The starting design is a 72-residue minibinder, modelled with two of its helices lying against a four-helix bundle copper-binding protein. Every structure and verdict here comes from a computed prediction of the interface, not from measurement.

Target sequence: MTYTAQMIETYPAEIELDHQELARVIDALSNCAQTCTACADACLSEPADELPRLARCIRDNLDCADICTTTASVLSRHTGYDAALTHAQVRAALQATKTCGDSCEEHASTHEHCRICAQACRETQQALESLLPKLEPKGQGPRQPSQAAPQQGG

Starting binder: SAEARRQRYLARAEEIFAAYDASPGKAEYLLILWMFVRLYGRLGYLTPDDVRALEARIEAGEERYGIKVSRR

A model of the two together, with the target as the first chain:
């Protein structure tokens, strides 16, 4: 059991999302962020005469790393849950993983780190696609005056 | 050490600048340098003073050769 899963299982209020899926998505985002950072770094270490061909891929990796990191953070918070904001952030991550996956795939046959990163982006994209419909706003936000326990998040 | 690492990244930046000077029509080198400086500045491998100096050099390169780099 990952630390992500342990934090969800021990949260002191109800999380209304499937716990295993939420943990899997957060872990995929974190792994993708690290993989994209590593891939951008690896691209920047290629011979200087290859760098112009890699410029878009480097940029897409840096953007994807930042967006995935932020998305994992947003999905890890349940206090004062904002369904519309969370849904919008996950849609941004979906686009970022698709764009980065496409860019890395273009170089997958010539740079092994790009092949690996494309795979990580596709797996994360698929996890986000599965989660996204379960985040649709229900017309409710945080609604209650203070309660003795933390408000439901998720 | 942190200083040895800093010197390695400064040396790499100089290598990329040299590649740009040899091929001034390749605006991608300036984009590469922007991404390089911002990434390794954020990671703390370059000091804030290093970042400012390198960014100024990139800007001077853009002006000298009449190049506008995509900022997306």
């Amino acid at each position: 059991m990952t630390y992500t899963a342990q934090m969800i299982e021990t949260y002191p209020a109800e999380i209304e999302l499937d716990h295993q899926e939420l943990a899997r998505v957060i872990d995929a985002l974190s792994n993708c962020a690290q993989t994209c950072t590593a891939c951008a770094d690896a691209c920047l270490s290629e011979p200087a005469d290859e760098l112009p061909r890699l410029a878009r891929c480097i940029r897409d990796n840096l953007d994807c790393a930042d967006i995935c990191t932020t998305t994992a953070s947003v999905l890890s918070r349940h206090t004062g849950y904002d369904a519309a904001l969370t849904h919008a952030q996950v849609r941004a991550a979906l686009q970022a993983t698709k764009t980065c996956g496409d860019s890395c795939e273009e170089h997958a046959s010539t740079h092994e780190h790009c092949r690996i990163c494309a795979q990580a982006c596709r797996e994360t994209q698929q996890a986000l696609e599965s989660l996204l419909p379960k985040l649709e706003p229900k017309g409710q936000g945080p609604r209650q005056p203070s309660q003795a326990a933390p408000q439901q998040g998720g | 050490s942190a200083e040895a690492r800093r010197q390695r990244y400064l040396a790499r930046a100089e290598e990329i600048f040299a590649a740009y000077d040899a091929s001034p029509g390749k605006a991608e080198y300036l984009l590469i340098l922007w991404m390089f400086v911002r990434l390794y500045g954020r990671l703390g491998y370059l000091t804030p003073d290093d970042v400012r100096a390198l960014e100024a050099r990139i800007e001077a390169g853009e002006e000298r050769y009449g190049i506008k780099v995509s900022r997306r």

The binder's second helix supplies most of the contacts, covering a largely nonpolar strip of the target formed by Leu44, Ala48, Leu51, Pro52, Ala55, Ile58 and Leu62. Target Asp41, Arg59 and Asp66 border the strip, and the binder's first helix reaches in near target Glu46 and Leu51. Each round applies one or more swaps to the parent sequence, the best design up to that point.

Round 1 makes the swap A19M in the first helix, and computed binding stays about level. Ala19 only grazes target Ala48, whereas methionine rests against both Ala48 and Asp49. Binder Tyr29 meanwhile loses its own packing with Ala48, so one contact may simply replace another. The parent sequence is kept.

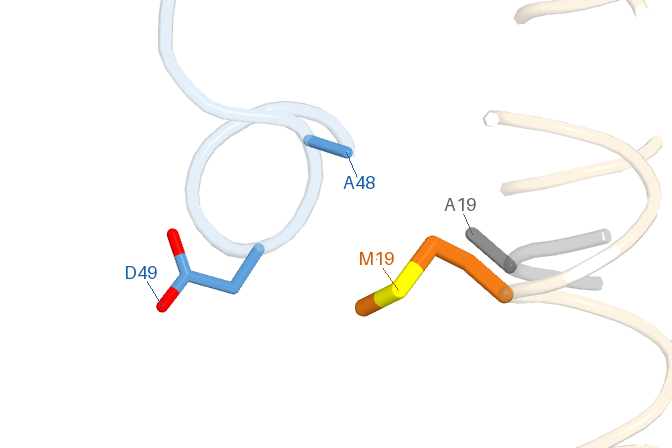
The A19M swap beside target Ala48 and Asp49, with the old side chain in gray, the new one in orange and target residues in blue. Each close-up shows one of several predicted models, with close polar atoms joined by dashes; the description keeps to bonds found in a majority of the models.

In round 2, Y29V in the second helix is expected to reduce affinity sharply. Tyr29 hydrogen-bonds to the backbone of target Ala48 and lies against Ala48 and Pro52. Valine has neither the hydroxyl nor the reach of the ring, which probably explains why the variant cannot be placed reliably on the target. Tyr29 stays.

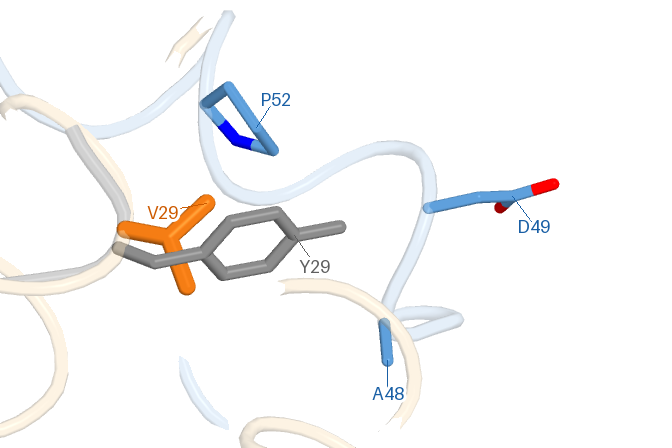
Y29V with target Ala48, Asp49 and Pro52.

Round 3 pairs Y29A with R72D, at the binder's C-terminus, and badly underperforms in silico. No dependable bound arrangement emerges, and both swaps are dropped. Arg72 has no lasting contact with the target, so losing the tyrosine's ring and hydrogen bond is the likelier cause, although the two effects are not separated.

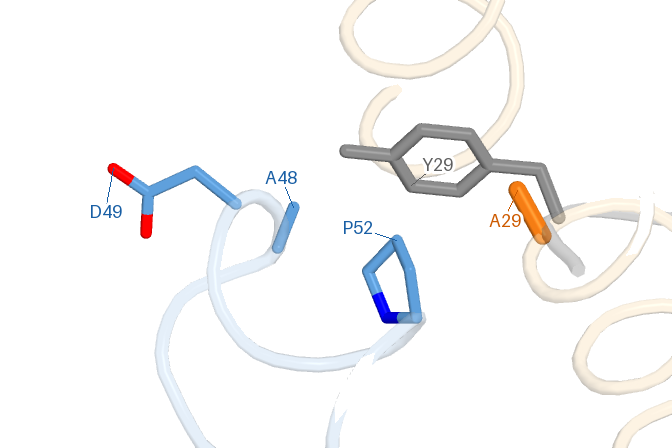
Y29A near target Ala48, Asp49 and Pro52.

E28Q, in the second helix, is predicted to be tolerated in round 4, with no real gain. Glu28 leans on target Pro52 and Ala55. Glutamine keeps the Pro52 contact and, with an amide that can donate a hydrogen bond, engages that residue's backbone, but it lets go of Ala55. The exchange appears even, and the parent sequence stands.

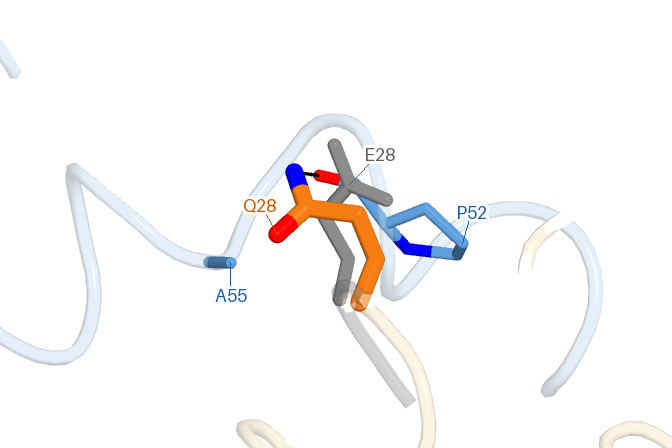
E28Q alongside target Pro52 and Ala55.

Round 5 combines E28V and Y40K, both in the second helix, and the predicted effect is neutral. Val28 keeps contact with target Pro52 but not Ala55. Tyr40 hydrogen-bonds to target Asp41 and touches Leu44, while lysine trades these for a salt bridge to Asp41. Binder Ile32 also gains contact with Pro52, and binder Leu39 with Asp41. Gains plausibly offset losses, and neither swap is adopted.

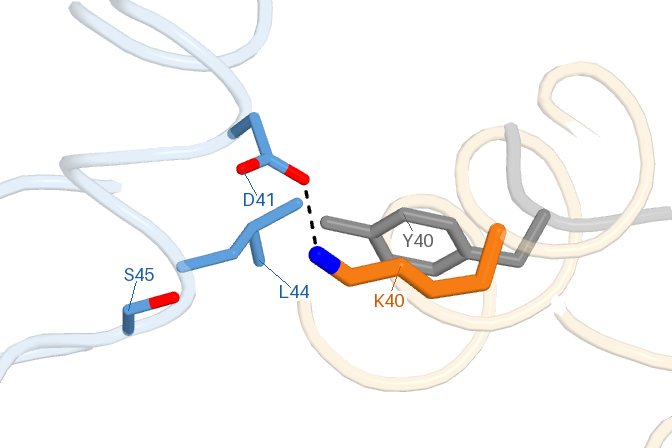
Y40K with target Asp41, Leu44 and Ser45.

With Y29I and R72D in round 6, computed binding goes down steeply. The model finds no trustworthy placement, and the pair is discarded. Isoleucine is a sizeable hydrophobic residue, but it cannot reproduce tyrosine's flat ring against target Pro52 or its hydrogen bond to Ala48. Nonpolar bulk alone seems insufficient at position 29.

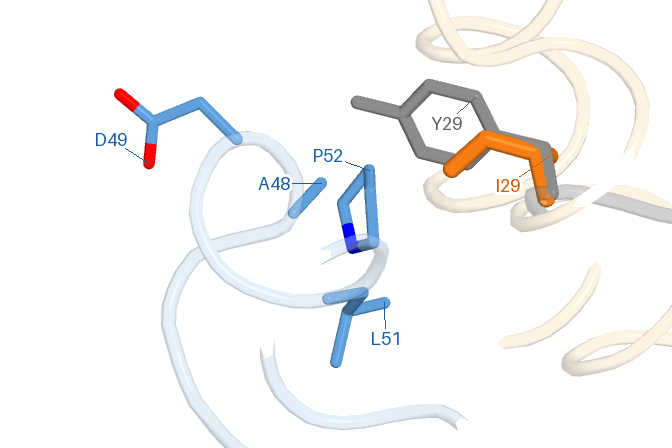
Y29I among target Ala48, Asp49, Leu51 and Pro52.

Round 7 introduces L39V in the second helix and R72E at the terminus, and performs about as well as the parent sequence in silico. Valine preserves Leu39's contact with target Leu62, and position 72 stays out of the interface. Binder Met35 loses touch with Leu62, and binder Arg42 loses its salt bridge to target Asp66. The contacts do not explain why these losses cost so little. Neither swap is kept.

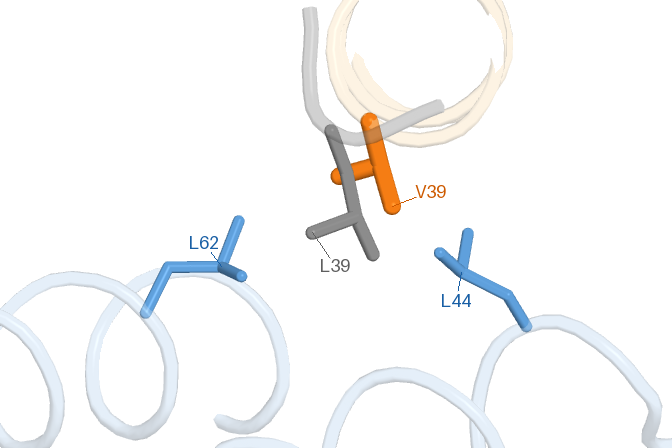
L39V with target Leu44 and Leu62.

Y9N and R12H, both in the first helix, are together predicted to be damaging in round 8. Tyr9 only brushes target Asp41, but Arg12 hydrogen-bonds to the backbone of target Leu44 and Glu46, where a helix gives way to a loop. The variant has no reliable bound model and is set aside. Histidine is probably too short to replace arginine there, though Y9N may contribute.

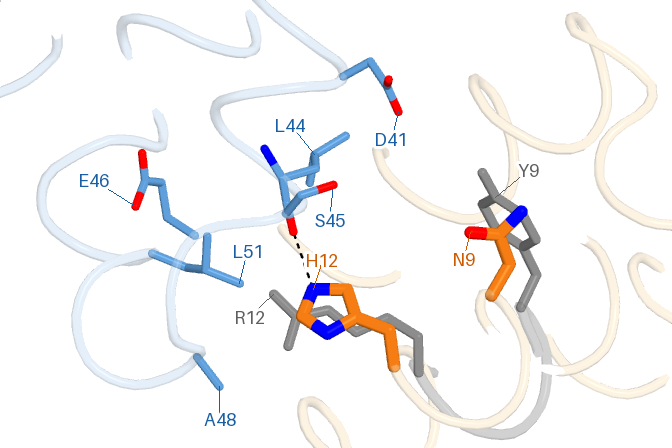
R12H and Y9N, with target residues including Asp41, Leu44 and Glu46.

Round 9 makes M35V and Y40V in the second helix, and the predicted effect is strongly negative. Met35 stretches across target Ala55, Ile58, Arg59 and Leu62, while Tyr40 engages Asp41 and Leu44. With valines, the binder's position becomes uncertain. Shorter reach, the missing polar partner for Asp41 and valine's poor fit to helices could all matter, and neither swap can be blamed alone. The parent sequence is unchanged.

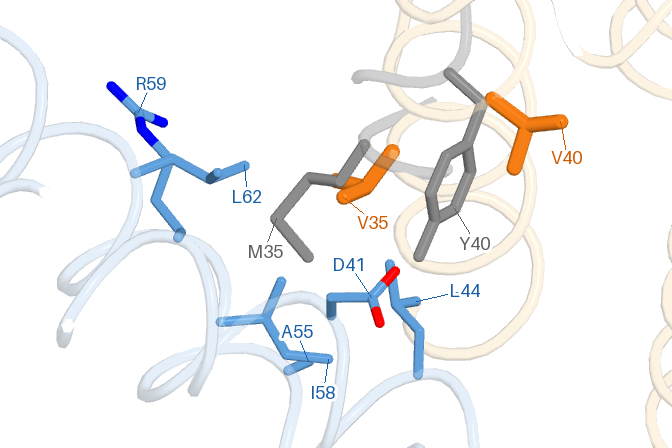
M35V and Y40V with target Asp41, Leu44, Ala55, Ile58, Arg59 and Leu62.

In round 10, I32R in the second helix is expected to reduce affinity greatly. Ile32 sits against target Leu51 and Ala55, in the middle of the nonpolar strip. Arginine would bring a long, charged chain into that space, a likely reason why no convincing complex is modelled. The swap is rejected.

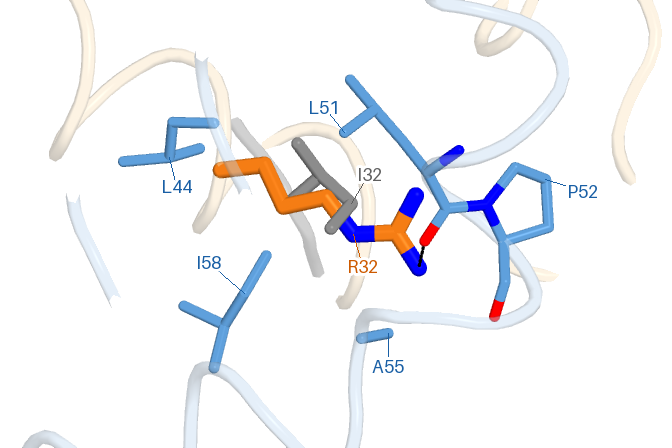
I32R amid target Leu44, Leu51, Pro52, Ala55 and Ile58.

Round 11 joins Y29V to I32L and underperforms by a wide margin in silico. The variant has no settled placement and is dropped. Y29V alone already has a similar effect, presumably by removing the hold on target Ala48 and Pro52, so this says little about how leucine at position 32 suits target Leu51 and Ala55.

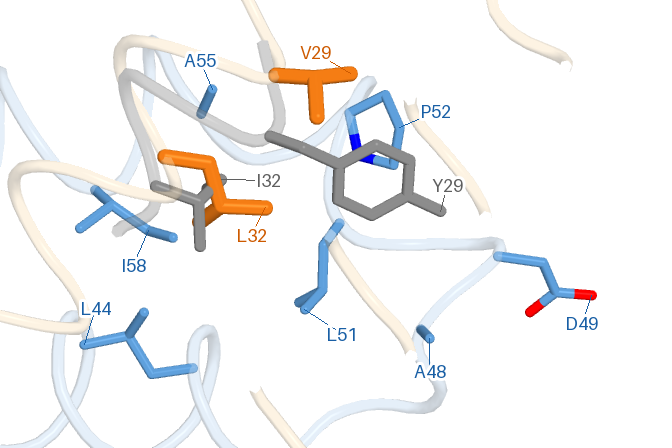
I32L and Y29V, with target residues including Ala48, Leu51, Pro52 and Ala55.

In round 12, R38D in the second helix is expected to enhance affinity greatly. Neither residue makes a steady contact with the target in this comparison, and the only addition is packing between binder Leu39 and target Asp41. The contacts do not account for so large a gain. Longer-range electrostatics, perhaps less repulsion from target Arg59 or from the binder's own Arg42, is one untested possibility. Asp38 enters the parent sequence.

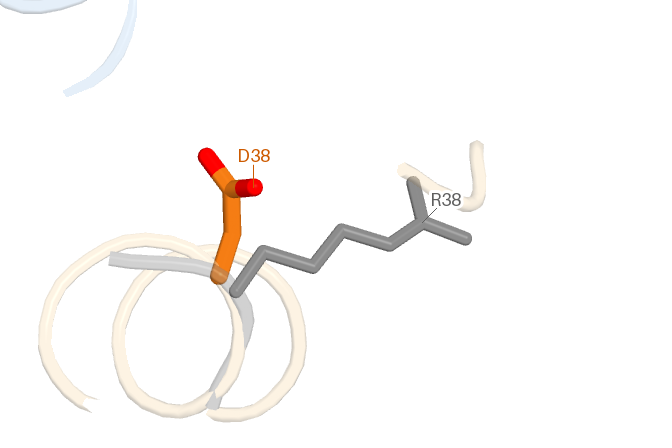
R38D, with no target residue close enough to be drawn.

Round 13 makes I32V and M35S, and computed binding goes up. Valine retains isoleucine's contacts with target Leu51 and Ala55. Serine gives up methionine's broad packing and only skims target Leu44, Ile58, Arg59 and Leu62. Less packing is no obvious route to improvement, though smaller side chains may let the helix settle more comfortably. Neither swap is tested alone, and both join the parent sequence.

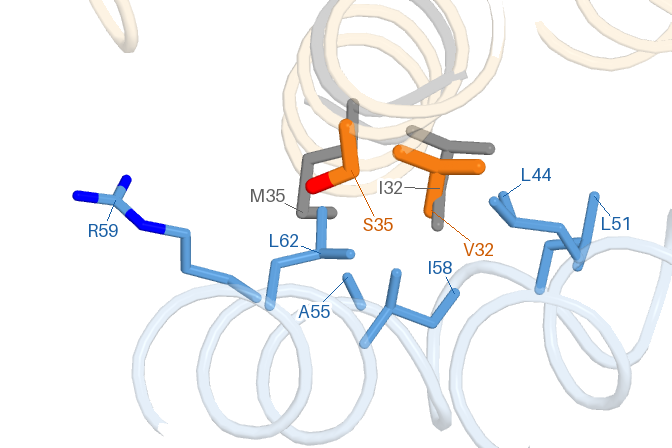
I32V and M35S with target Leu44, Leu51, Ala55, Ile58, Arg59 and Leu62.

V32M, in round 14, is predicted to be severely damaging. Methionine keeps valine's contact with target Leu51 but reaches Leu44 in place of Ala55, and binder Glu28 also loses Ala55. Binder Leu39 gains Leu44, and binder Tyr40 adds a hydrogen bond to the backbone of target Asp41. The pattern suggests that the longer chain shifts the helix into a poorer fit despite the new contacts. Val32 remains.

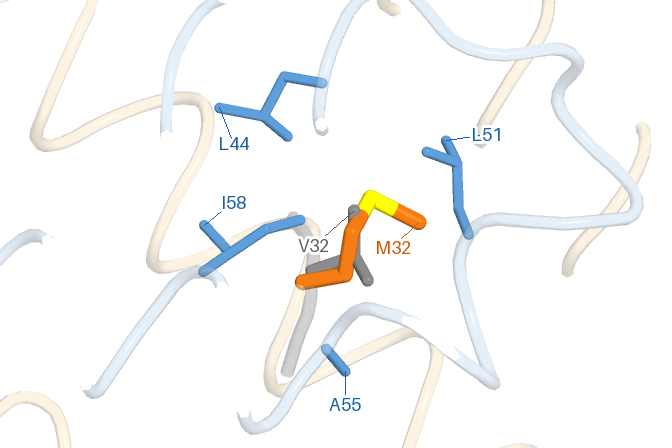
V32M facing target Leu44, Leu51, Ala55 and Ile58.

Round 15 places I16W in the first helix, and computed binding drops a long way. Ile16 rests on target Leu51, and tryptophan keeps that contact while adding Ala48. No lost contact explains the result, but the large, rigid ring may crowd a region that binder Tyr29 also occupies. The parent sequence keeps Ile16.

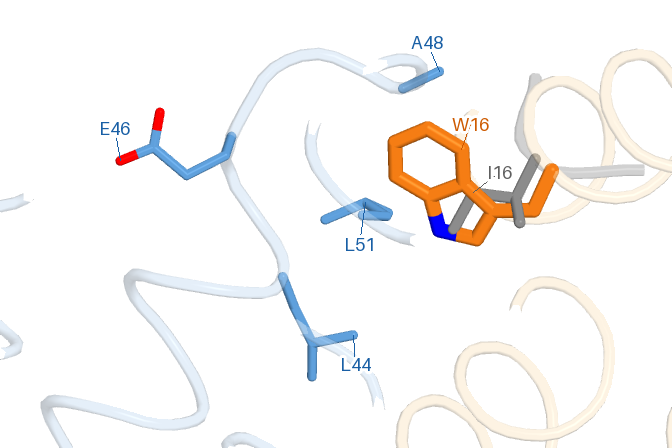
I16W near target Leu44, Glu46, Ala48 and Leu51.

For E28V with Y40R in round 16, the predicted effect is heavily negative. The swaps replace Glu28, which touches target Pro52 and Ala55, and Tyr40, which engages Asp41 and Leu44, and no credible bound structure results. The similar pair in round 5 is tolerated, so neither Val28 nor a positive charge at position 40 is always harmful. Arginine may fit less well than lysine, or the parent sequence, now smaller at positions 32 and 35, may depend more on the replaced residues. Both swaps are dropped.

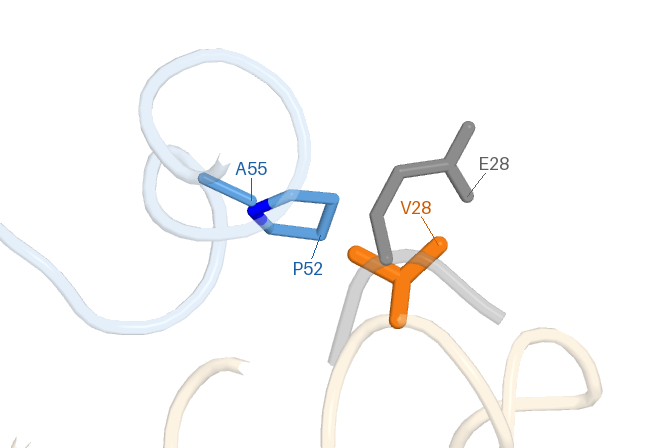
E28V beside target Pro52 and Ala55.

Round 17 tries S35W, which underperforms the parent sequence in silico. Tryptophan presses against target Ile58, Arg59 and Leu62, which serine hardly reaches. Binder Tyr29 gains packing with target Ala48 and binder Leu39 with Leu44, while binder Glu28 loses Ala55. As in round 14, added bulk in the middle of the helix may disturb its seating. Ser35 is retained.

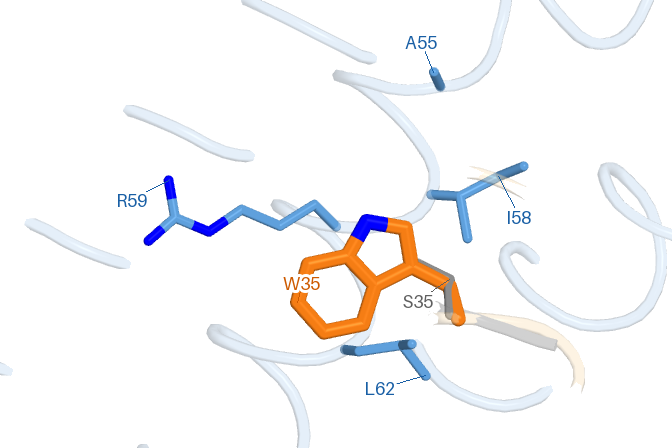
S35W with target Ala55, Ile58, Arg59 and Leu62.

In round 18, G25A in the loop before the second helix and R72S at the terminus are together predicted to be advantageous. Gly25 has no consistent target contact, whereas alanine's methyl group meets target Pro52, although binder Glu28 loses Ala55. Position 72 makes no steady contact before or after. Ala25 is the more plausible contributor, through packing or a stiffer loop, but its effect is not isolated. Both swaps are carried forward.

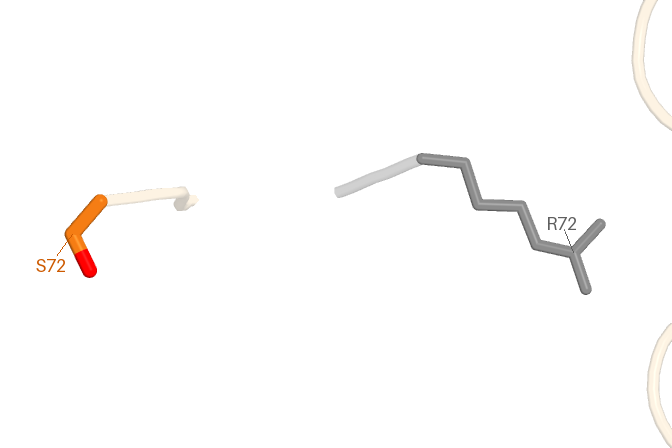
R72S, with the old binder laid onto the new pose and no target residue near enough to be drawn.

The best design overall is that of round 18, which carries G25A, I32V, M35S, R38D and R72S and far outperforms the start in silico.

Final binder: SAEARRQRYLARAEEIFAAYDASPAKAEYLLVLWSFVDLYGRLGYLTPDDVRALEARIEAGEERYGIKVSRS

Its interface is predicted with confidence and retains most of the starting contacts. In this model, binder Leu31 also lies against target Ala55 and Arg59, and binder Asp38 now touches target Leu62.

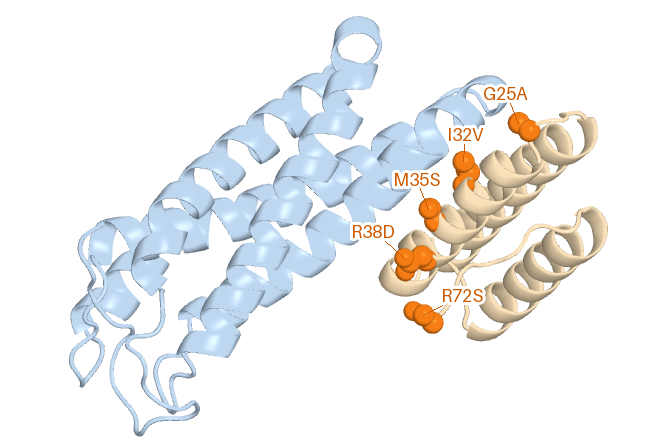
The whole final complex, with the target in pale blue, the binder in pale orange and side chains that differ from the start as orange spheres.

Against this target, the predictions favor a helix that covers the nonpolar strip with modest side chains and is secured by hydrogen bonds at the edges. The clearest preference is for tyrosine at binder position 29, bonded to the backbone of target Ala48 and resting on Pro52. Binder Arg12 appears useful for reaching the backbone of target Leu44 and Glu46. Position 40 seems to want a polar partner for target Asp41, with tyrosine the safest choice. Binder Phe36 and Leu39 cover target Leu44 and Leu62, though Phe36 is never varied, and the salt bridge from binder Arg42 to target Asp66 is lost in one variant without evident cost.

In the center, the predictions favor compact residues: isoleucine at 16, and valine at 32 together with serine at 35. Around it, they strongly prefer aspartate to arginine at 38, favor alanine at 25 in company with serine at 72, and allow some latitude at 19 and 28. They argue against small or aliphatic replacements for Tyr29, long or charged chains at 32, and tryptophan at 16 or 35, even where the larger residue touches more of the target.